The target is a GyrI-like small molecule binding domain-containing protein.

Target sequence: MAFDYKKEYKDLYQPKRMPAIVTVPAMRFVAVDGVGDPNEEGGDYAKAMQLLYGISFTIKMNKKSNNPDEHIDGYFDYTVPPLEGLWSMEKGVPGVDYTRKTDFYWTSMIRLPEFVTDEVFAWAKASFASKHPEVDINRAYLFDFDEGVVAQVMHKGPYDDEPATVTILDGYARSQGYGLDFSDARRHHEIYLSDPRRAKPENLKTIIRHPVVKVG

Starting binder sequence: NETFEKILEKLLSYFGNSWDTSVIKFLAKDFKEDYKNGKVTLKDFIEEMTENSFGFFDDEVKELKKLI

Predicted starting complex, target first:
Amino acid sequence: MAFDYKKEYKDLYQPKRMPAIVTVPAMRFVAVDGVGDPNEEGGDYAKAMQLLYGISFTIKMNKKSNNPDEHIDGYFDYTVPPLEGLWSMEKGVPGVDYTRKTDFYWTSMIRLPEFVTDEVFAWAKASFASKHPEVDINRAYLFDFDEGVVAQVMHKGPYDDEPATVTILDGYARSQGYGLDFSDARRHHEIYLSDPRRAKPENLKTIIRHPVVKVG
Amino acid sequence: NETFEKILEKLLSYFGNSWDTSVIKFLAKDFKEDYKNGKVTLKDFIEEMTENSFGFFDDEVKELKKLI
Repeated sequence: MAFDYKKEYKDLYQPKRMPAIVTVPAMRFVAVDGVGDPNEEGGDYAKAMQLLYGISFTIKMNKKSNNPDEHIDGYFDYTVPPLEGLWSMEKGVPGVDYTRKTDFYWTSMIRLPEFVTDEVFAWAKASFASKHPEVDINRAYLFDFDEGVVAQVMHKGPYDDEPATVTILDGYARSQGYGLDFSDARRHHEIYLSDPRRAKPENLKTIIRHPVVKVG
Repeated sequence: NETFEKILEKLLSYFGNSWDTSVIKFLAKDFKEDYKNGKVTLKDFIEEMTENSFGFFDDEVKELKKLI
């Protein structure tokens, strides 16, 4: 049975509908950066998804390799974790402005197991690129992210309803003695627990995390 | 072969015409090659495509497995 991060770390991936302050441990991701509206048909976001999932499945499917040169120390079978995104506006603007989607800066990412070293990641990129010479493999990078203390909440419903959820989340953080701590490295964070290509908008589930720091 | 293509066709049918399936098709190319080379089975293809963040329902997985 494959290891499932969502089942093993429920406090990180199955938050309740009520907001909470949590400390997110350092994690490793495959990541791709971009700018613009993620909803553009055939746009840059779609190309990023090919890279993220292509590399992620290349690593996961190493379990089927019979090439001893491809051996990965500490390998274990796992379920590919949910897609995540870090979102921001131009420098100096805290959080995101839902009315300015074409101005979004994003990092799209998928968590990787700790056995994915720099060497394993380099192998995965080379292996994937050799099968798909048309992709811009250099866009994908290994991202170590120590998110730290955040306020988090489950958002159920359409993405356009997120502003109401964010108001509740940020208000909760303040009520607990925390201030928002947005910076270049500490951004609006979403974890997508449902696939918008399949789920009805009212059934979408998205974890929202905002960076916070104790004040006062 | 024909069974792999029937599974892929059925799998894609769950997304409807208005959904972008390019990632699914992209991954399926790699699985098809691995299937031809004997590295993965049809059962592997179904399980990997349905267990990794694409939101398949249990009854859809059962339907796919009936094809093998």

The complexes described here are computer models, and every binding outcome is a prediction drawn from them rather than a measurement.

The first candidate carries F15M, and its predicted affinity is about the same as that of the starting binder, our initial template. Binder Phe15, in a loop, rests against target Arg198, whereas methionine only grazes Arg198 and Asp195. New packing elsewhere, on target Phe57 and Thr79, may make up the difference. The template keeps Phe15.

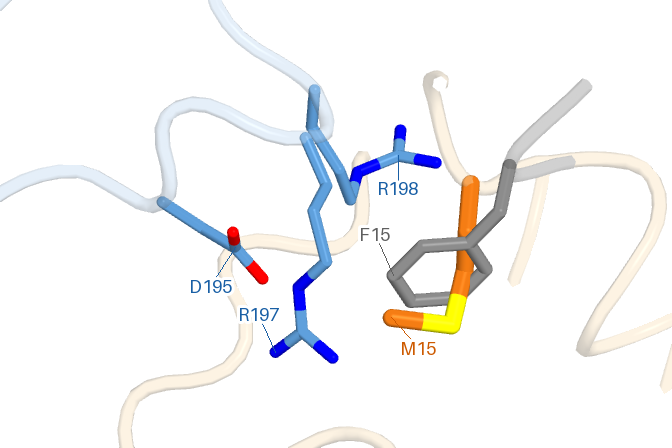
F15M beside target Asp195, Arg197 and Arg198, with the old side chain in gray, the new one in orange and target residues in blue. Only one of the repeated predictions is pictured each time, with dashes for its possible hydrogen bonds; some don't hold up in repeat predictions, and the text doesn't count them.

With D44S, in the binder's third helix, predicted affinity decreases. Asp44 forms a salt bridge with target Lys64, while the short, neutral serine finds no lasting partner. Losing that charge pair is the likely cost, and the mutation is dropped.

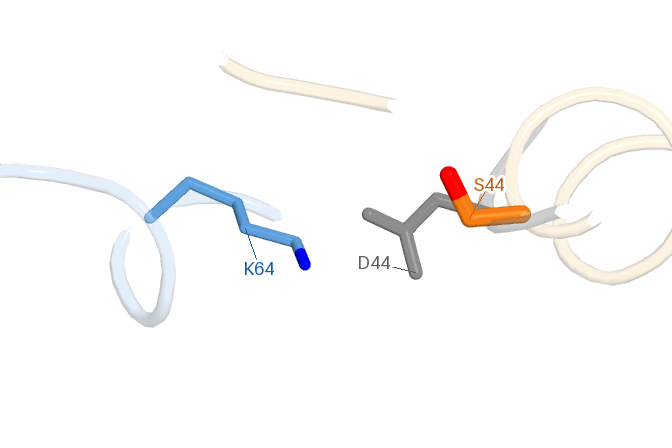
D44S next to target Lys64.

L27K causes a large decrease in predicted affinity. In the template, Leu27 of the second helix lies against target Phe57. The candidate cannot be placed reliably on the target, so its contacts are unknown, but a charged amine is plausibly a poor substitute for a hydrocarbon side chain on this nonpolar surface.

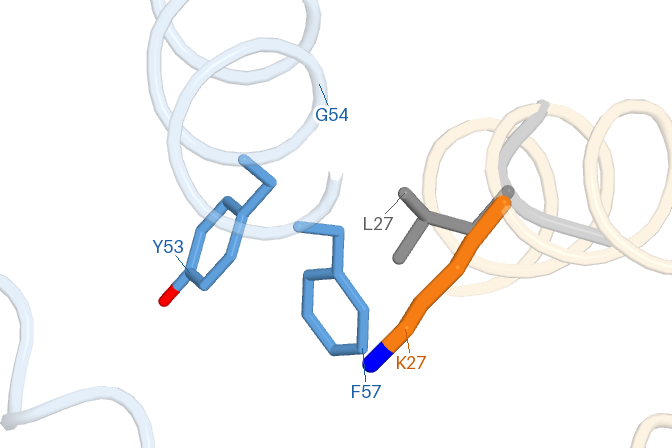
L27K superimposed on the template's pose, near target Tyr53, Gly54 and Phe57.

Predicted affinity also decreases with E48Q, in the third helix. Binder Glu48 forms salt bridges with target Lys60 and Lys63 while packing against Lys60 and Met61. Glutamine preserves the packing and hydrogen-bonds to Lys60, but it cannot form the salt bridges. Because the two side chains have nearly the same shape, the comparison suggests that the negative charge itself matters.

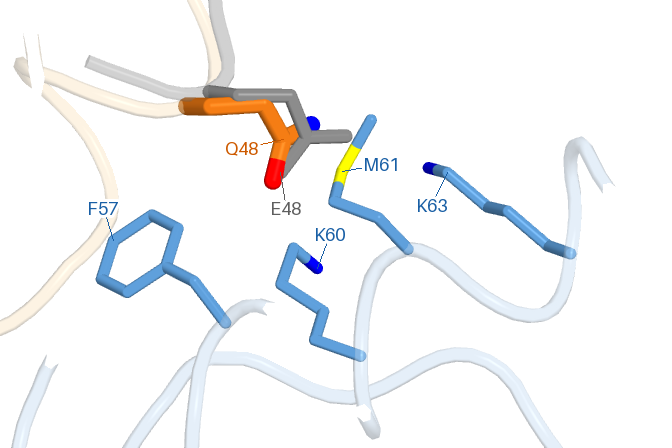
E48Q among target Phe57, Lys60, Met61 and Lys63.

The loop mutation F54N lowers predicted affinity. Binder Phe54 meets the rings of target Tyr53 and Phe57, and asparagine trades these contacts for a hydrogen bond to the backbone of target Leu193. Binder Phe31 also loses touch with target Phe57. New polar contacts, including a salt bridge from binder Glu51 to target Lys60, apparently do not repay the lost aromatic packing.

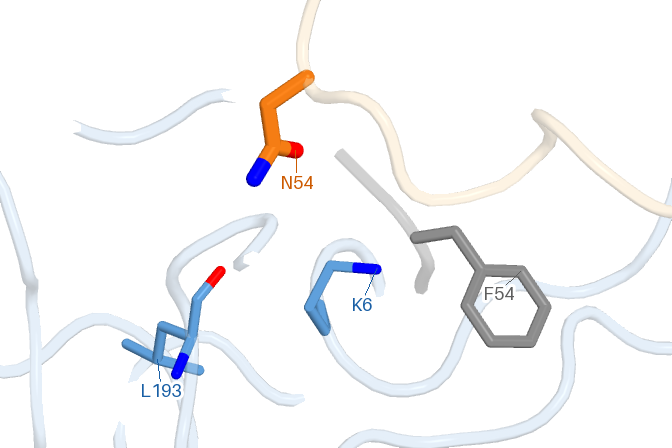
F54N with target Lys6 and Leu193, the template superimposed on the candidate's pose.

With F26M, in the second helix, predicted affinity increases. Binder Phe26 contacts target Gln50, Phe128, His132 and Val135, and in this candidate methionine retains Gln50 and Phe128. Binder Phe15 also gains contact with target Arg197. A flexible, nonpolar chain may settle here more easily than a rigid ring, even though it touches less of the target. This candidate becomes the template.

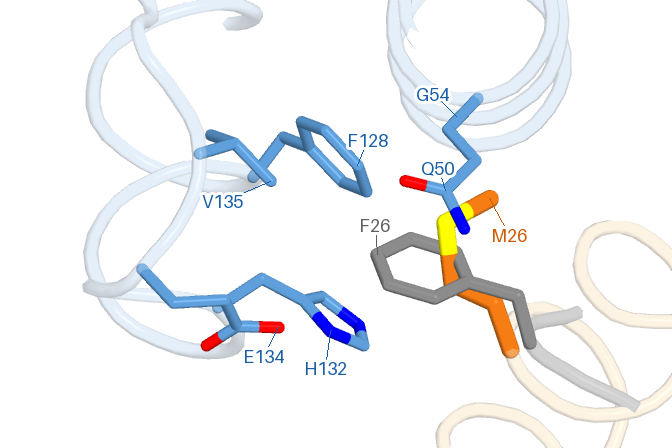
F26M surrounded by target Gln50, Phe128, His132 and Val135.

Adding F31Y to the new template sharply decreases predicted affinity. At this second-helix position, phenylalanine and tyrosine both lie against target Phe57 and Met61, so the contacts do not explain the result. One possibility is that the added hydroxyl is forced into a snug, nonpolar space where it has no hydrogen-bond partner. Phe31 stays.

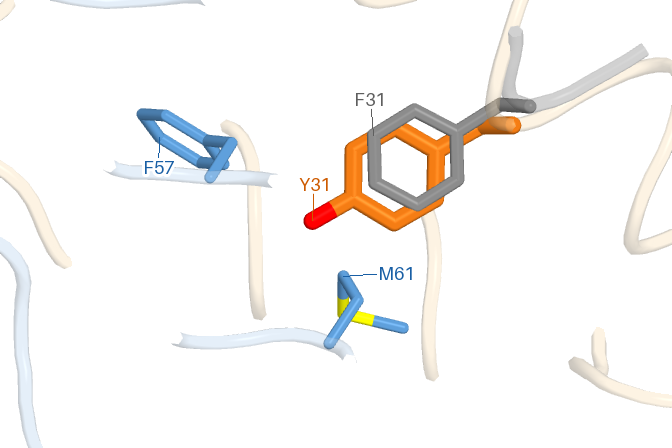
F31Y against target Phe57 and Met61.

G55A leaves predicted affinity essentially unchanged. This binder loop residue hydrogen-bonds to target Arg198 through its backbone, which alanine can do as well as glycine. Elsewhere, binder Ser53 gains a hydrogen bond to target Tyr53, while binder Tyr14 loses its backbone bond to Arg198. The methyl group seems tolerated but is not carried forward.

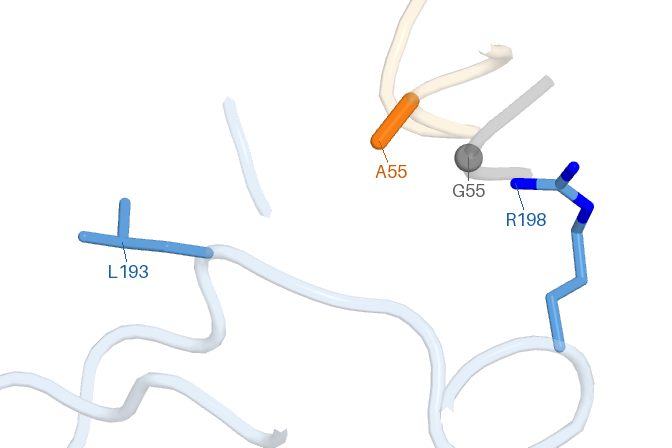
G55A near target Leu193 and Arg198.

A large decrease in predicted affinity follows D30Y, in the second helix. Binder Asp30 sits against target Lys131 and His132 and hydrogen-bonds to the histidine. Tyrosine keeps Lys131 and reaches target Met61 but gives up His132. The site seems to prefer a small polar partner for the histidine to a bulky ring.

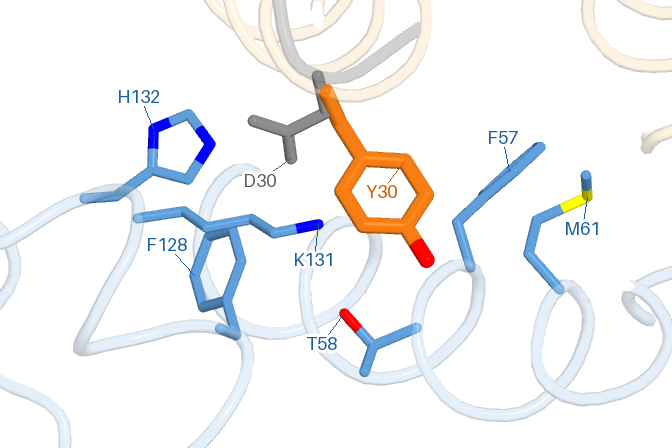
D30Y with target Phe57, Met61, Phe128, Lys131 and His132.

The V40W candidate has much lower predicted affinity than the template. Binder Val40, in a loop, only brushes target Met61 and Lys64, and tryptophan makes fuller contact with both. The contacts alone therefore do not account for the loss. The large indole may crowd the loop or its neighbors, a reminder that more contact need not mean a better fit.

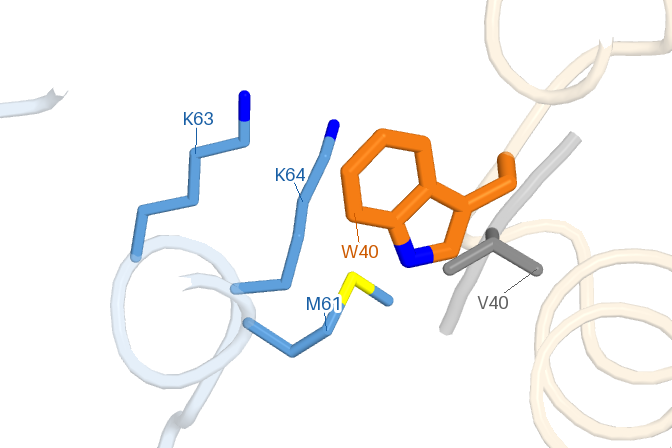
V40W beside target Met61, Lys63 and Lys64.

L8K, in the first helix, increases predicted affinity. Neither leucine nor lysine makes a persistent contact with the target, so the effect is presumably indirect. Further along the binder, Asn17 gains a hydrogen bond to target Glu41, Ser18 meets target Arg197 as Phe15 leaves it, and Trp19 gains packing against target Tyr45. Lysine may alter how the first helix and the following loop sit. The template now carries L8K/F26M.

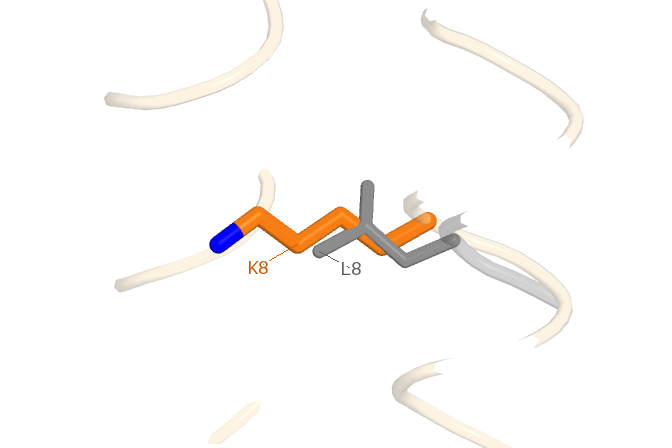
L8K on the binder, with no target residue near enough to be shown.

Predicted affinity decreases when E51D shortens a side chain in the third helix. Binder Glu51 skims target Thr79, and aspartate is similarly marginal, near Thr79 and Ala2. The cause may lie elsewhere: binder Asn17 loses its bond to target Glu41, and binder Glu48 comes close to the like-charged target Asp77. A new salt bridge between binder Asp20 and target Arg197 does not appear to compensate.

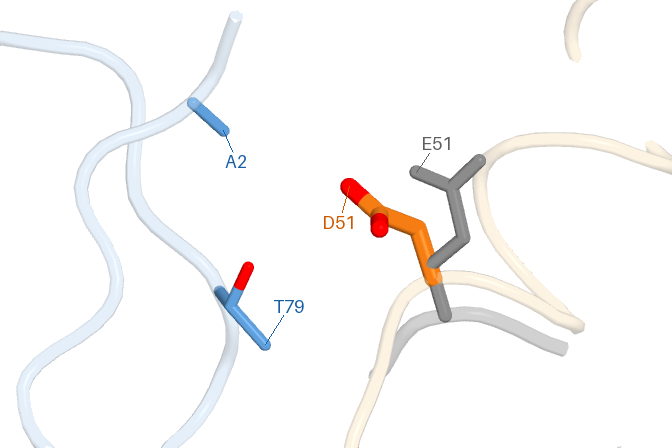
E51D near target Ala2 and Thr79.

With S53N, predicted affinity holds roughly steady. Binder Ser53, in a loop, leans on target Tyr53. Asparagine instead hydrogen-bonds to target Lys6 and the backbone of Val80, and touches Pro81 and Pro82. Polar groups must shed water to form such bonds, which may be why the exchange brings no net gain. The template keeps serine.

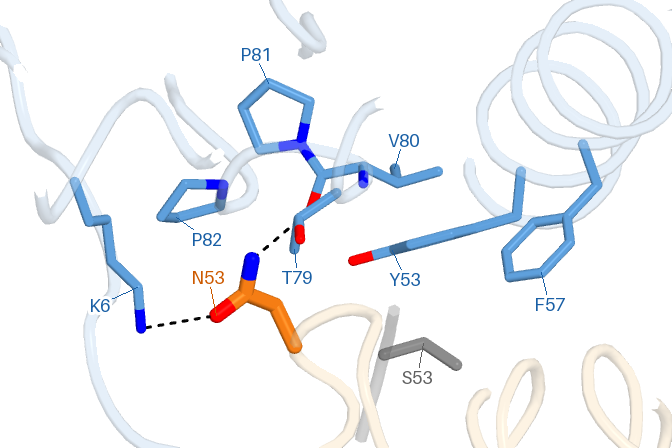
S53N among target Lys6, Tyr53, Val80, Pro81 and Pro82.

N1M makes no appreciable difference to predicted affinity. The binder's first residue has no stable contact with the target as either asparagine or methionine, which fits the neutral result. The mutation is not retained.

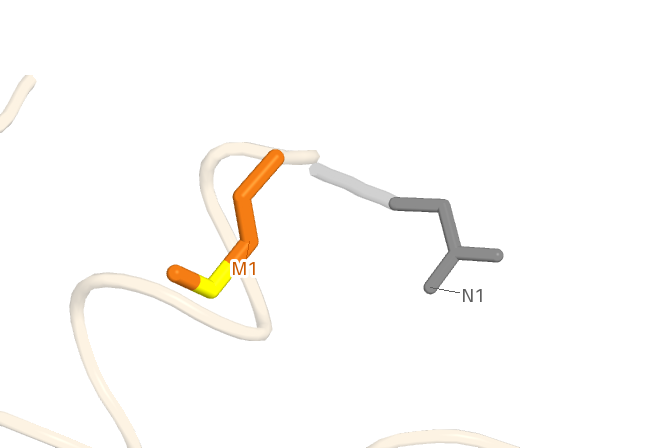
N1M with the template superimposed on the candidate's pose and no target residue close enough to draw.

For Y14F, in the first helix, predicted affinity goes down. The backbone hydrogen bond from binder residue 14 to target Arg198 survives removal of the hydroxyl. However, binder Asn17, Ser18 and Trp19 lose their contacts with target Glu41, Arg197 and Tyr53, respectively, and binder Glu48 approaches target Asp77. The hydroxyl may help to position the neighboring stretch of the binder, and Tyr14 stays.

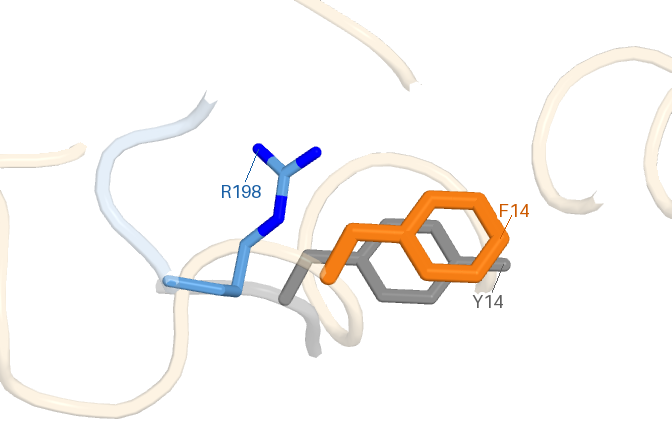
Y14F next to target Arg198.

L27F decreases predicted affinity by a wide margin. Like leucine, phenylalanine at this second-helix position contacts target Phe57, and it also reaches target Tyr53. Meanwhile, binder Trp19 exchanges target Tyr45 and Leu83 for Arg197, and binder Asn17 loses target Glu41. The larger ring may disturb the seating of the helix. Taken with L27K, this suggests that the position needs both leucine's nonpolar character and its shape.

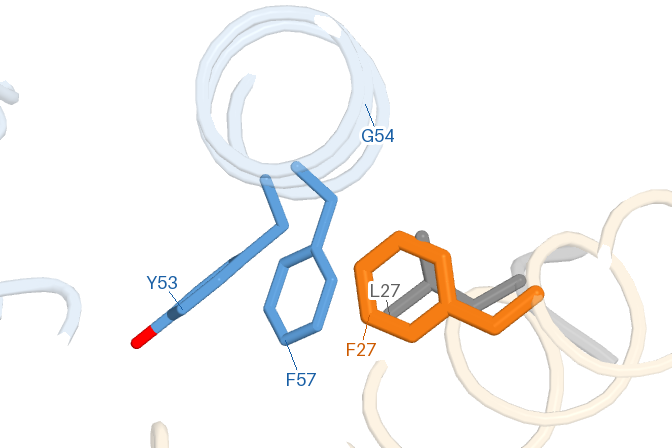
L27F facing target Tyr53, Gly54 and Phe57.

The best design overall is the L8K/F26M template, whose predicted affinity is much higher than that of the starting binder and whose interface is modeled with confidence.

Final binder sequence: NETFEKIKEKLLSYFGNSWDTSVIKMLAKDFKEDYKNGKVTLKDFIEEMTENSFGFFDDEVKELKKLI

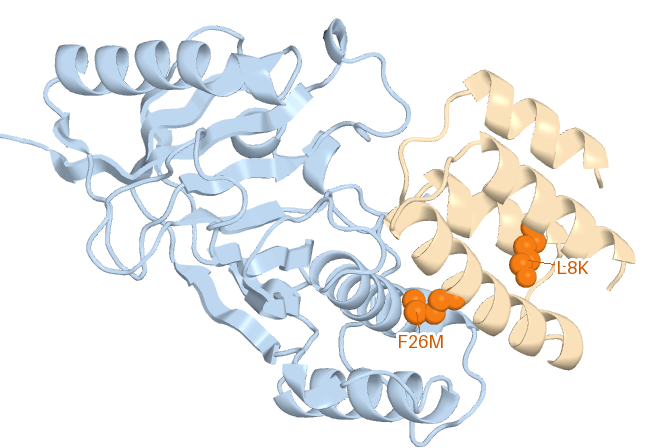
The whole final complex, with the target in pale blue, the binder in pale orange and the side chains of L8K/F26M as orange spheres.

Against this target, the predictions favor a closely fitted nonpolar face on the binder's second helix. Binder Trp19 and Val23 cover the region around target Met49 and Tyr53, Leu27 meets target Phe57, and Phe31 spans target Phe57 and Met61. Flexible methionine is preferred to phenylalanine at binder position 26, beside target Gln50 and Phe128. At loop position 54, phenylalanine is preferred to asparagine, although its ring contacts vary between models.

Around that face, the predictions favor acidic binder side chains: Asp30 for target His132, Asp44 for target Lys64, and Glu48 for target Lys60 and Lys63. Target Arg198 is held by binder Glu60 and the backbones of residues 14, 54 and 55. Lys8, the Tyr14 hydroxyl and Glu51 are favored too, probably indirectly, as each goes with the bond from binder Asn17 to target Glu41. The changes to avoid, according to the models, are neutralizing Asp44 or Glu48, putting lysine at position 27, and introducing larger aromatic side chains at positions 27, 30, 31 or 40.